# Reshaping a minibinder against an archaeal GGDEF domain protein

The surface in question belongs to a GGDEF domain-containing protein from unclassified Theionarchaea. It combines the face of a few strands, a helical stretch beside them and a short loop. A 69-residue minibinder covers it, mainly with its second helix, while its first helix rests on the helical stretch. All structures and outcomes here are computed rather than measured, so real binding may differ.

Target sequence: MVIALDLDKFGDLTRKMGWTEYSPNPVTRYLSHAVADFAEIHQATILYGLDVERGTEEAQLYCSHPDMDAIVTDLETMRREIRNLSETTLSVGIAHITPDVPVKALKDFHLAKKALKESKRKGRIVVL

Starting binder: MSLLEEYERMFMELGEEVLPDLSELEALKAYAQAYQKAKKYFKLAEKGIDPKPYRKEFKELLEEEKRKA

The predicted pose of the binder on its target:
């Protein structure tokens, strides 16, 4: 399973709030902790994005033995908390793992990014 | 197919050429890291710039991350 997540319109939010782009703020600090905890709970590997020092705006994760219901539940909690902190939203795209050939893994990477794009359009978690 | 999709397709095809010796997780890590570094070139699609001149740079990004694996 590959998971892609991203804060919606984050540049617009930072300008509205007067936050700097390269320092942590309440939203990116929350997301840093939430992604780190999520990776530990679900035994997921962070591929890219976690940045405690500058603040996390996006992340990509790989999980070899996913519990889909538990993962979606925790991601929906994460989405709800972000909406409470700043009225911004978190978009989430999930791709199911194809068989363990490295070439197919690259397809799952792009499938998760496609699911993320649909999540931004639909305003909900998208699983492809 | 949009020009951005052509950039991403070329990048994925190069990843499939460079990374098959790695495990699934190692290949995915290397690809994700290289993809993030390639994003600055993908922005050139907004200017209508063809990806073909950058094929060598994309392959080098992938080779660099492969060596770290």
């Amino acid at each position: 399973m590959v998971i892609a997540l991203d804060l919606d319109k984050f540049g617009d939010l930072t300008r509205k709030m007067g936050w700097t782009e390269y320092s942590p703020n309440p939203v990116t600090r929350y997301l840093s902790h939430a992604v780190a905890d999520f990776a530990e709970i679900h035994q997921a590997t962070i591929l890219y994005g976690l940045d405690v020092e500058r603040g996390t705006e996006e992340a990509q994760l790989y999980c070899s033995h996913p519990d889909m219901d538990a993962i979606v539940t925790d991601l929906e909690t994460m989405r709800r908390e972000i909406r409470n902190l700043s009225e911004t939203t978190l978009s989430v795209g999930i791709a199911h793992i194809t068989p363990d050939v490295p070439v197919k893994a690259l397809k799952d990477f792009h499938l998760a990014k496609k699911a993320l794009k649909e999540s931004k359009r639909k305003g909900r978690i998208v699983v492809l | 197919m949009s020009l951005l999709e052509e950039y991403e397709r070329m990048f994925m095809e190069l990843g499939e050429e460079v990374l098959p010796d790695l495990s699934e997780l190692e290949a995915l890590k290397a690809y994700a890291q290289a993809y993030q570094k390639a994003k600055k070139y993908f922005k050139l699609a907004e200017k209508g710039i063809d990806p073909k001149p950058y094929r060598k740079e994309f392959k080098e990004l992938l080779e660099e991350e492969k060596r770290k694996a």

Each trial alters the current lead, which at first is the starting binder.

## Trial 1: Lys39Leu

Relative to the current lead, Lys39Leu leaves predicted binding about the same. Lys39, on binder helix 2, forms a salt bridge with target Glu58, whereas leucine finds no lasting partner. Binder Leu28 meanwhile gains contact with target Val2. The salt bridge appears dispensable, perhaps because water competes for both charges. The lead keeps its lysine.

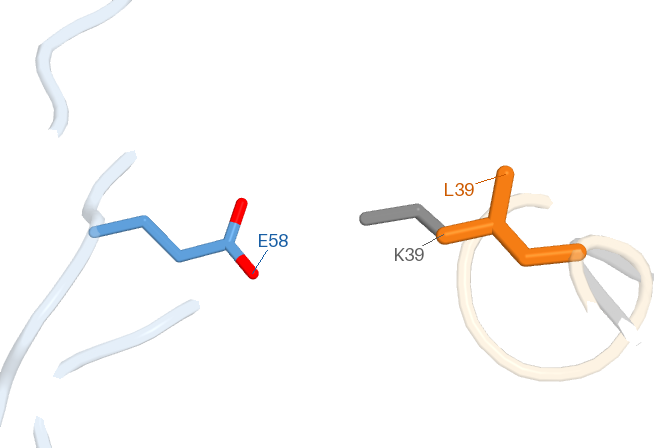
Lys39Leu near target Glu58, with the old side chain in gray, the new one in orange and target residues in blue. Dashes in these pictures mark polar contacts in a single prediction; the description keeps to bonds found in a majority of the models.

## Trial 2: Leu22Asn, Tyr31Phe and Ala32Gly

Engineered into the current lead, Leu22Asn, Tyr31Phe and Ala32Gly loosen predicted binding. On helix 2, Phe31 still lies against target Leu106 and Phe109, but loses tyrosine's packing and hydrogen bond with target His110. Gly32 gives up alanine's contact with target Phe109, and Asn22, in the binder's loop, loses a faint touch on target Pro102. The binder also shifts position, so the cost is hard to assign. The changes are dropped.

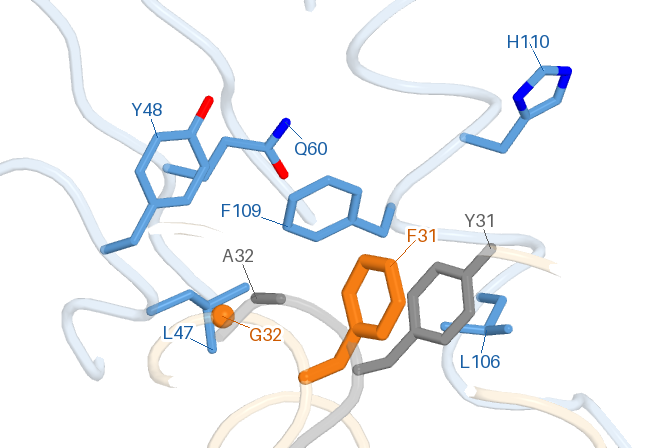
Tyr31Phe and Ala32Gly among target Leu47, Tyr48, Leu106, Phe109 and His110.

## Trial 3: Glu8Val, Met12Ile and Leu28Met

Against the current lead, Glu8Val, Met12Ile and Leu28Met are predicted to make little difference. On helix 1, Val8 settles against target His110, which glutamate only grazes, while Ile12 keeps target Lys107 and His110 but loses Leu106. On helix 2, Met28 retains target Leu47, Tyr62 and Ala105 and trades Phe109 for Leu106. Small gains and losses may cancel, and the lead stays as it is.

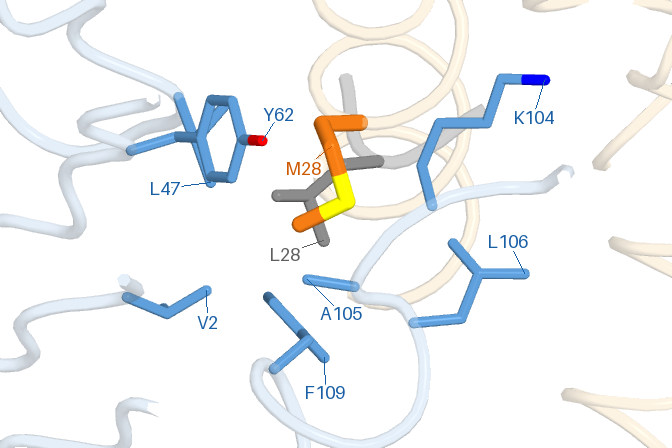
Leu28Met among target Leu47, Tyr62, Ala105, Leu106 and Phe109.

## Trial 4: Leu28Trp, Ala32Leu and Gln33Val

With Leu28Trp, Ala32Leu and Gln33Val, predicted binding deteriorates sharply. In the lead, binder Leu28 nestles among target Leu47, Tyr62, Ala105 and Phe109, Ala32 also meets that phenylalanine, and Gln33 hydrogen bonds to the backbone of target Leu47. The variant cannot be placed reliably on the target. Enlarging side chains on neighbouring helical turns plausibly overcrowds the interface, though no single change can be blamed. All are discarded.

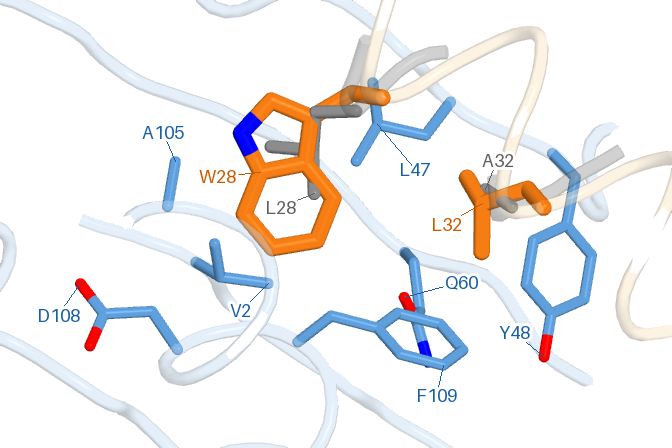
Leu28Trp and Ala32Leu near target Val2, Leu47, Tyr48, Ala105 and Phe109.

## Trial 5: Leu25Ile

Introduced into the current lead, Leu25Ile roughly preserves predicted binding. Both side chains, early in helix 2, rest on target Thr45 and Tyr62. They share size and hydrophobicity, and this spot seems indifferent to where the chain branches. Leucine stays.

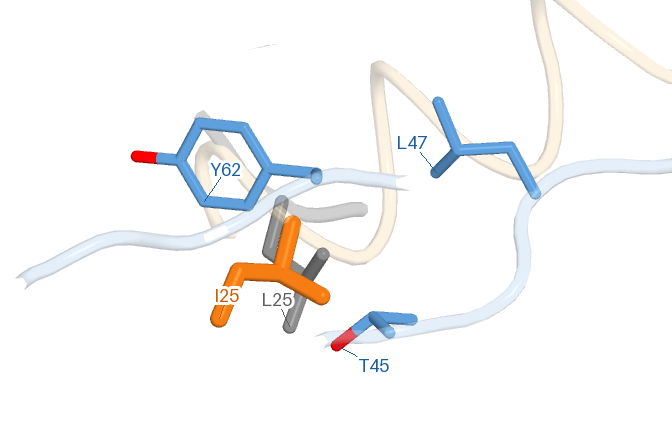
Leu25Ile beside target Thr45, Leu47 and Tyr62.

## Trial 6: Glu16Val, Tyr31Asp and Gln36Glu

Against the current lead, Glu16Val, Tyr31Asp and Gln36Glu are predicted to give a far poorer binder. In the lead, Glu16 touches target Val103, Tyr31 covers target Leu106, Phe109 and His110, and Gln36 leans on target Tyr48. The variant has no dependable placement, so its contacts are unknown. Aspartate would put a charge on a largely nonpolar patch, and Glu36 might repel target Glu58, but these effects are not separated. None is kept.

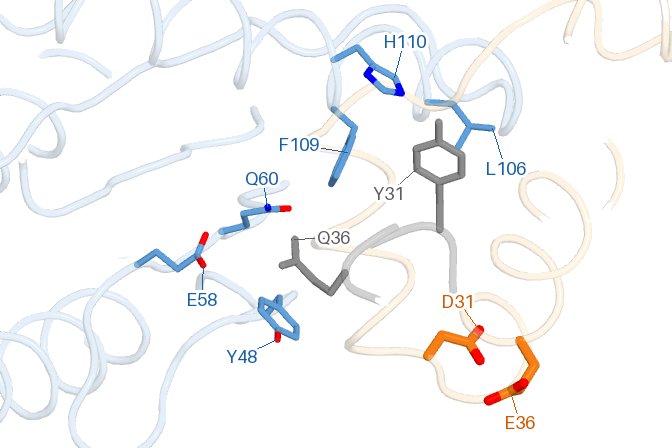
Tyr31Asp and Gln36Glu laid onto the earlier design's pose, near target Tyr48, Glu58, Gln60, Leu106, Phe109 and His110.

## Trial 7: Gln36Asn

Relative to the current lead, Gln36Asn improves predicted binding. Asparagine keeps this helix 2 position against target Tyr48 and adds a hydrogen bond to target Gln60, although binder Glu24 slips off target Ala105. The side chain is one carbon shorter, which probably sets its amide at a better distance for that bond. This variant becomes the current lead.

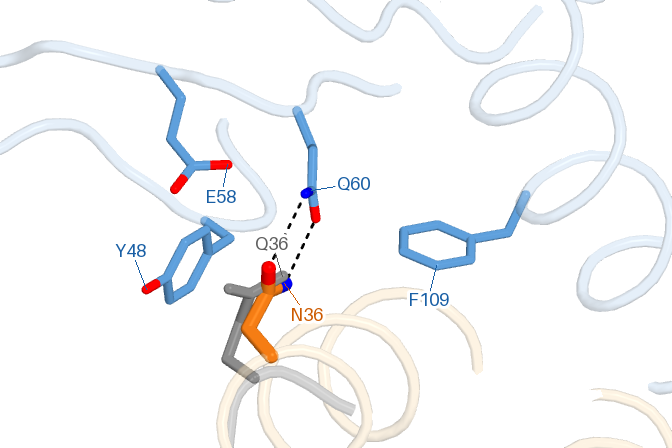
Gln36Asn beside target Tyr48, Glu58, Gln60 and Phe109.

## Trial 8: Leu28Tyr

Built into the current lead, Leu28Tyr weakens predicted binding. Tyrosine keeps target Leu47, Tyr62 and Ala105, reaches target Val2 and hydrogen bonds to the backbone of Ala105, but loses target Phe109. A rigid ring with a polar tip may suit this hydrophobic hollow less well than leucine. A new hydrogen bond does not guarantee a gain, and Leu28 remains.

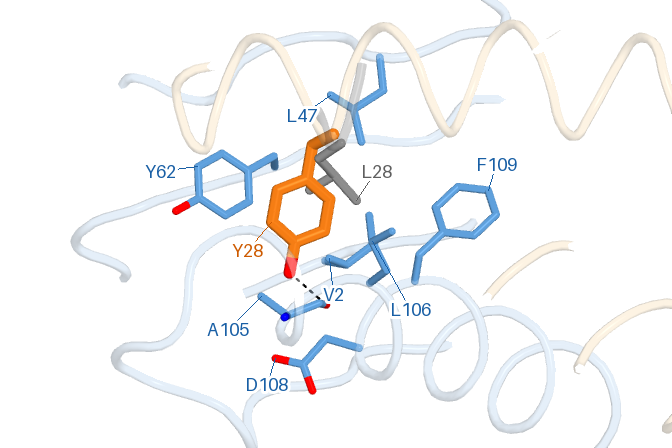
Leu28Tyr among target Val2, Leu47, Tyr62, Ala105 and Phe109.

## Trial 9: Lys40Pro

Against the current lead, Lys40Pro is predicted to leave binding essentially unchanged. Neither residue makes lasting contact with the target, though binder Glu24 regains target Ala105. Proline usually disrupts helices, and the contacts do not explain why helix 2 tolerates it here. It is not adopted.

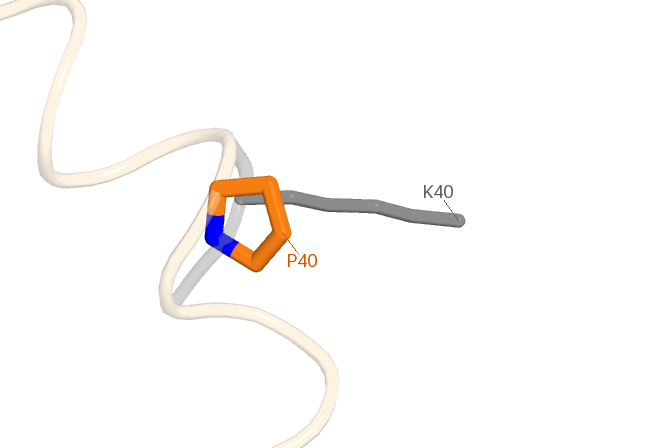
Lys40Pro, with no target residue close enough to be drawn.

## Trial 10: Tyr31Met

With Tyr31Met in the current lead, predicted binding deteriorates. Methionine still reaches target Leu106 and Phe109, but both the packing and the hydrogen bond with target His110 disappear. Helix 1 contacts also rearrange: binder Met12 exchanges target Leu106 and Lys107 for Phe109, and binder Glu8 leaves His110 for a salt bridge with target Lys117. This lone change suggests that hydrophobicity is not enough at position 31. Tyrosine stays.

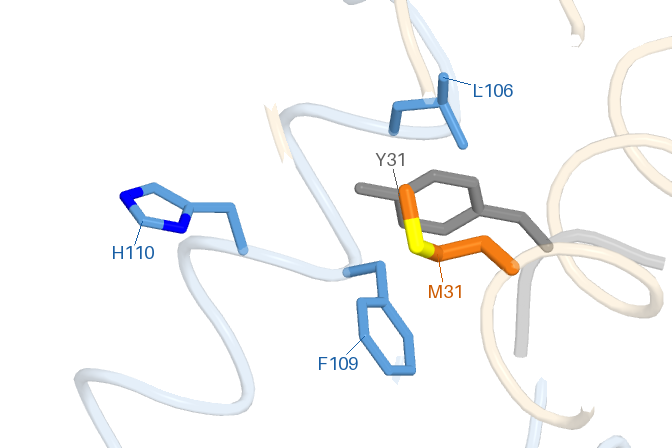
Tyr31Met against target Leu106, Phe109 and His110.

## Trial 11: Glu24Arg, Leu28Ile and Tyr35Arg

Engineered into the current lead, Glu24Arg, Leu28Ile and Tyr35Arg loosen predicted binding. Arg24 replaces glutamate's hydrogen bond to target Tyr62 with packing on target Tyr62, Pro102 and Ala105, and hydrogen bonds to the backbone of target Pro99. Ile28 keeps leucine's partners. Tyr35 spans target Phe109, His110 and Lys113, whereas Arg35 holds only Phe109 and brings its positive charge near Lys113. Repulsion and lost coverage there are plausible causes, though untested alone. The set is dropped.

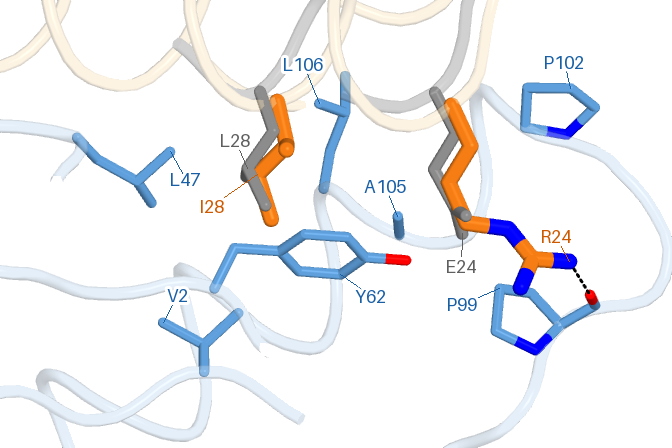
Leu28Ile and Glu24Arg near target Leu47, Tyr62, Pro99, Pro102 and Ala105.

## Trial 12: Met10Leu, Glu24Ile and Lys47Glu

Against the current lead, Met10Leu, Glu24Ile and Lys47Glu are predicted to give a far better binder. Near the start of helix 2, Ile24 gives up the hydrogen bond to target Tyr62 and instead packs against that ring and target Pro99, Asp100, Val101 and Pro102. Binder Leu28 gains target Val2, while binder Leu25 loses Tyr62.

Binder positions 10 and 47 have no lasting target contact before or after. Nonpolar packing by Ile24 is therefore the likeliest explanation, but the other changes could act through the binder's fold. All three enter the current lead.

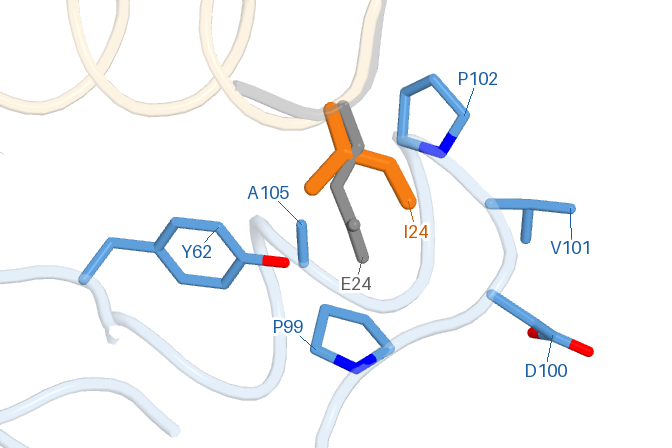
Glu24Ile against target Tyr62, Pro99, Asp100, Val101 and Pro102.

## Trial 13: Leu4Tyr, Glu16Lys and Leu28Met

Relative to the current lead, Leu4Tyr, Glu16Lys and Leu28Met reduce predicted binding. Tyr4, on helix 1, loses leucine's slight touch on target Lys117. Lys16 still meets target Val103, and Met28 keeps leucine's partners. Elsewhere, binder Leu19 leaves target Leu106, and binder Leu25 replaces Ile24 on target Tyr62. These small shifts do not clearly explain the decline, and Met28 was tolerated in different company in trial 3. The lead is retained.

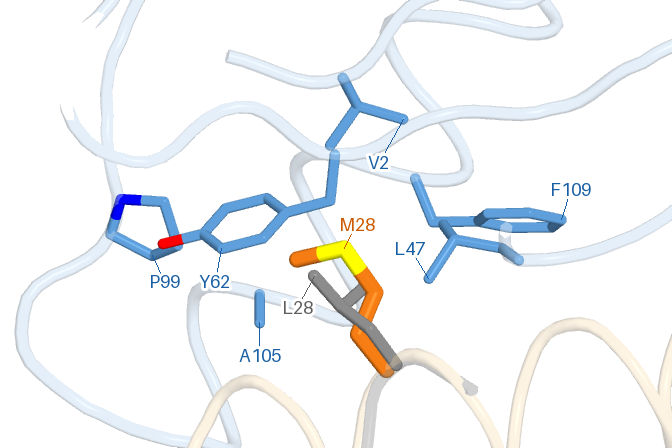
Leu28Met among target Val2, Leu47, Tyr62 and Ala105.

## Trial 14: Met12Asp, Glu16Met and Leu22Ile

Introduced into the current lead, Met12Asp, Glu16Met and Leu22Ile greatly loosen predicted binding. Met12 lies across target Leu106, Lys107 and His110, which the short, charged aspartate only brushes. Met16 keeps target Val103 and adds Lys107, while Ile22 loses a faint contact with target Pro102. Binder Ile24 also leaves target Tyr62, Pro99 and Asp100 and gains Ala105. Weaker packing on both helices may account for the result, with no one change isolated. None is carried forward.

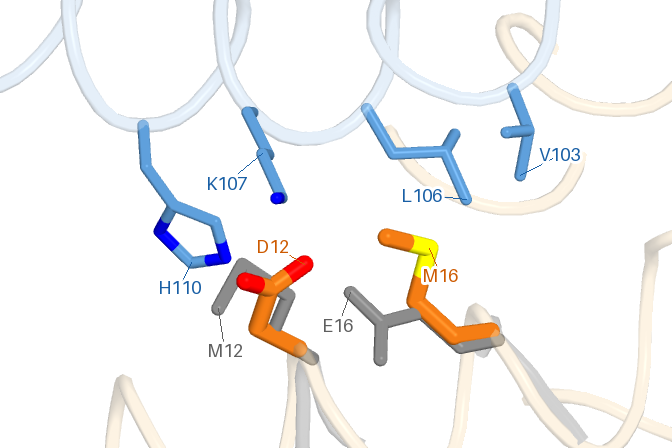
Glu16Met and Met12Asp facing target Val103, Leu106, Lys107 and His110.

## Trial 15: Leu19Val, Lys29Ile and Tyr31Trp

Against the current lead, Leu19Val, Lys29Ile and Tyr31Trp are predicted to give a poorer binder. Val19, on helix 1, adds target Pro102 and Val103 to its contact with Leu106, and position 29 remains marginal. Trp31 covers target Leu106 and Phe109 but loses tyrosine's hold on target His110, as do binder Glu8 and Tyr35 with their own contacts there. Losing the histidine echoes the phenylalanine and methionine variants, although the accompanying changes may contribute. The lead stands.

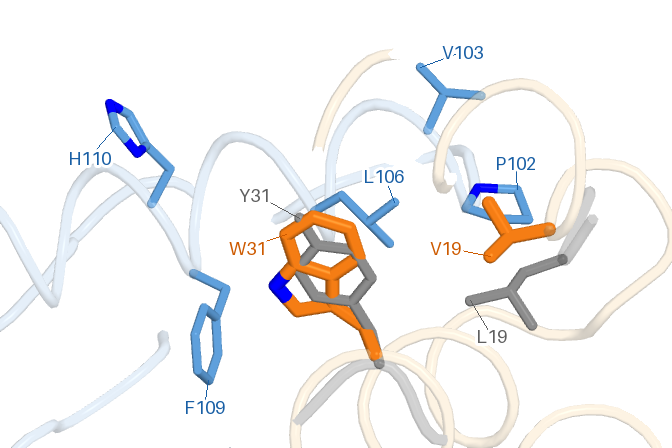
Tyr31Trp and Leu19Val near target Pro102, Val103, Leu106, Phe109 and His110.

## Trial 16: Gln33Met

With Gln33Met in the current lead, predicted binding holds roughly steady. Glutamine's hydrogen bond to the backbone of target Leu47 gives way to methionine packing on target Tyr48. The polar and nonpolar contacts seem to be of similar value, and glutamine stays.

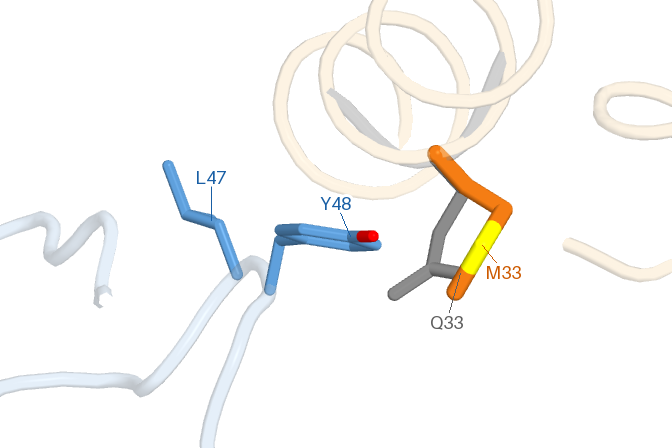
Gln33Met beside target Leu47 and Tyr48.

## What this target wants from a binder

The best design comes from trial 12 and carries Met10Leu, Glu24Ile, Gln36Asn and Lys47Glu. Its interface is modelled with confidence, and it is predicted to bind far better than the starting binder.

Final binder: MSLLEEYERLFMELGEEVLPDLSILEALKAYAQAYNKAKKYFKLAEEGIDPKPYRKEFKELLEEEKRKA

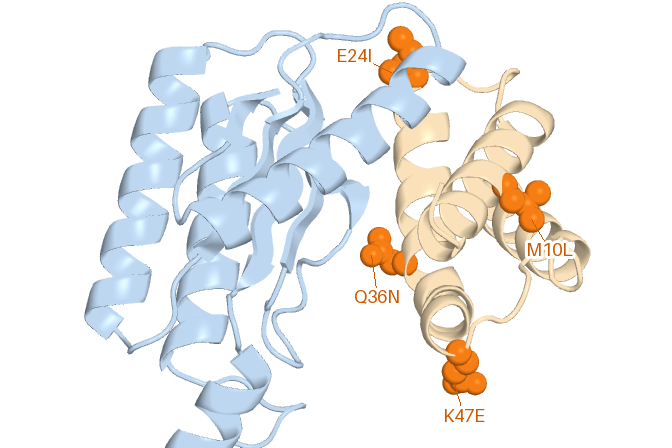
The whole final complex, with the target in pale blue, the binder in pale orange and side chains that differ from the start as orange spheres.

The predictions favor a largely nonpolar face on binder helix 2, with well-placed polar groups. Binder position 28 suits leucine, amid target Val2, Leu47, Tyr62 and Ala105. Position 31 favors tyrosine, which both covers target Leu106 and Phe109 and hydrogen bonds to His110. Position 36 favors asparagine's short amide, which reaches target Gln60.

On evidence from combined changes, the predictions also favor isoleucine at binder position 24 against the target's Pro99–Pro102 stretch, a small alanine at 32, tyrosine at 35 and a hydrophobic side chain such as methionine at 12. Binder positions 25, 33 and 39 tolerate the replacements tried.

The predictions argue against large rings at binder position 28 and against giving up the contact between position 31 and target His110. Less certainly, they disfavor aspartate at binder positions 12 and 31, and a positive charge at 35 beside target Lys113.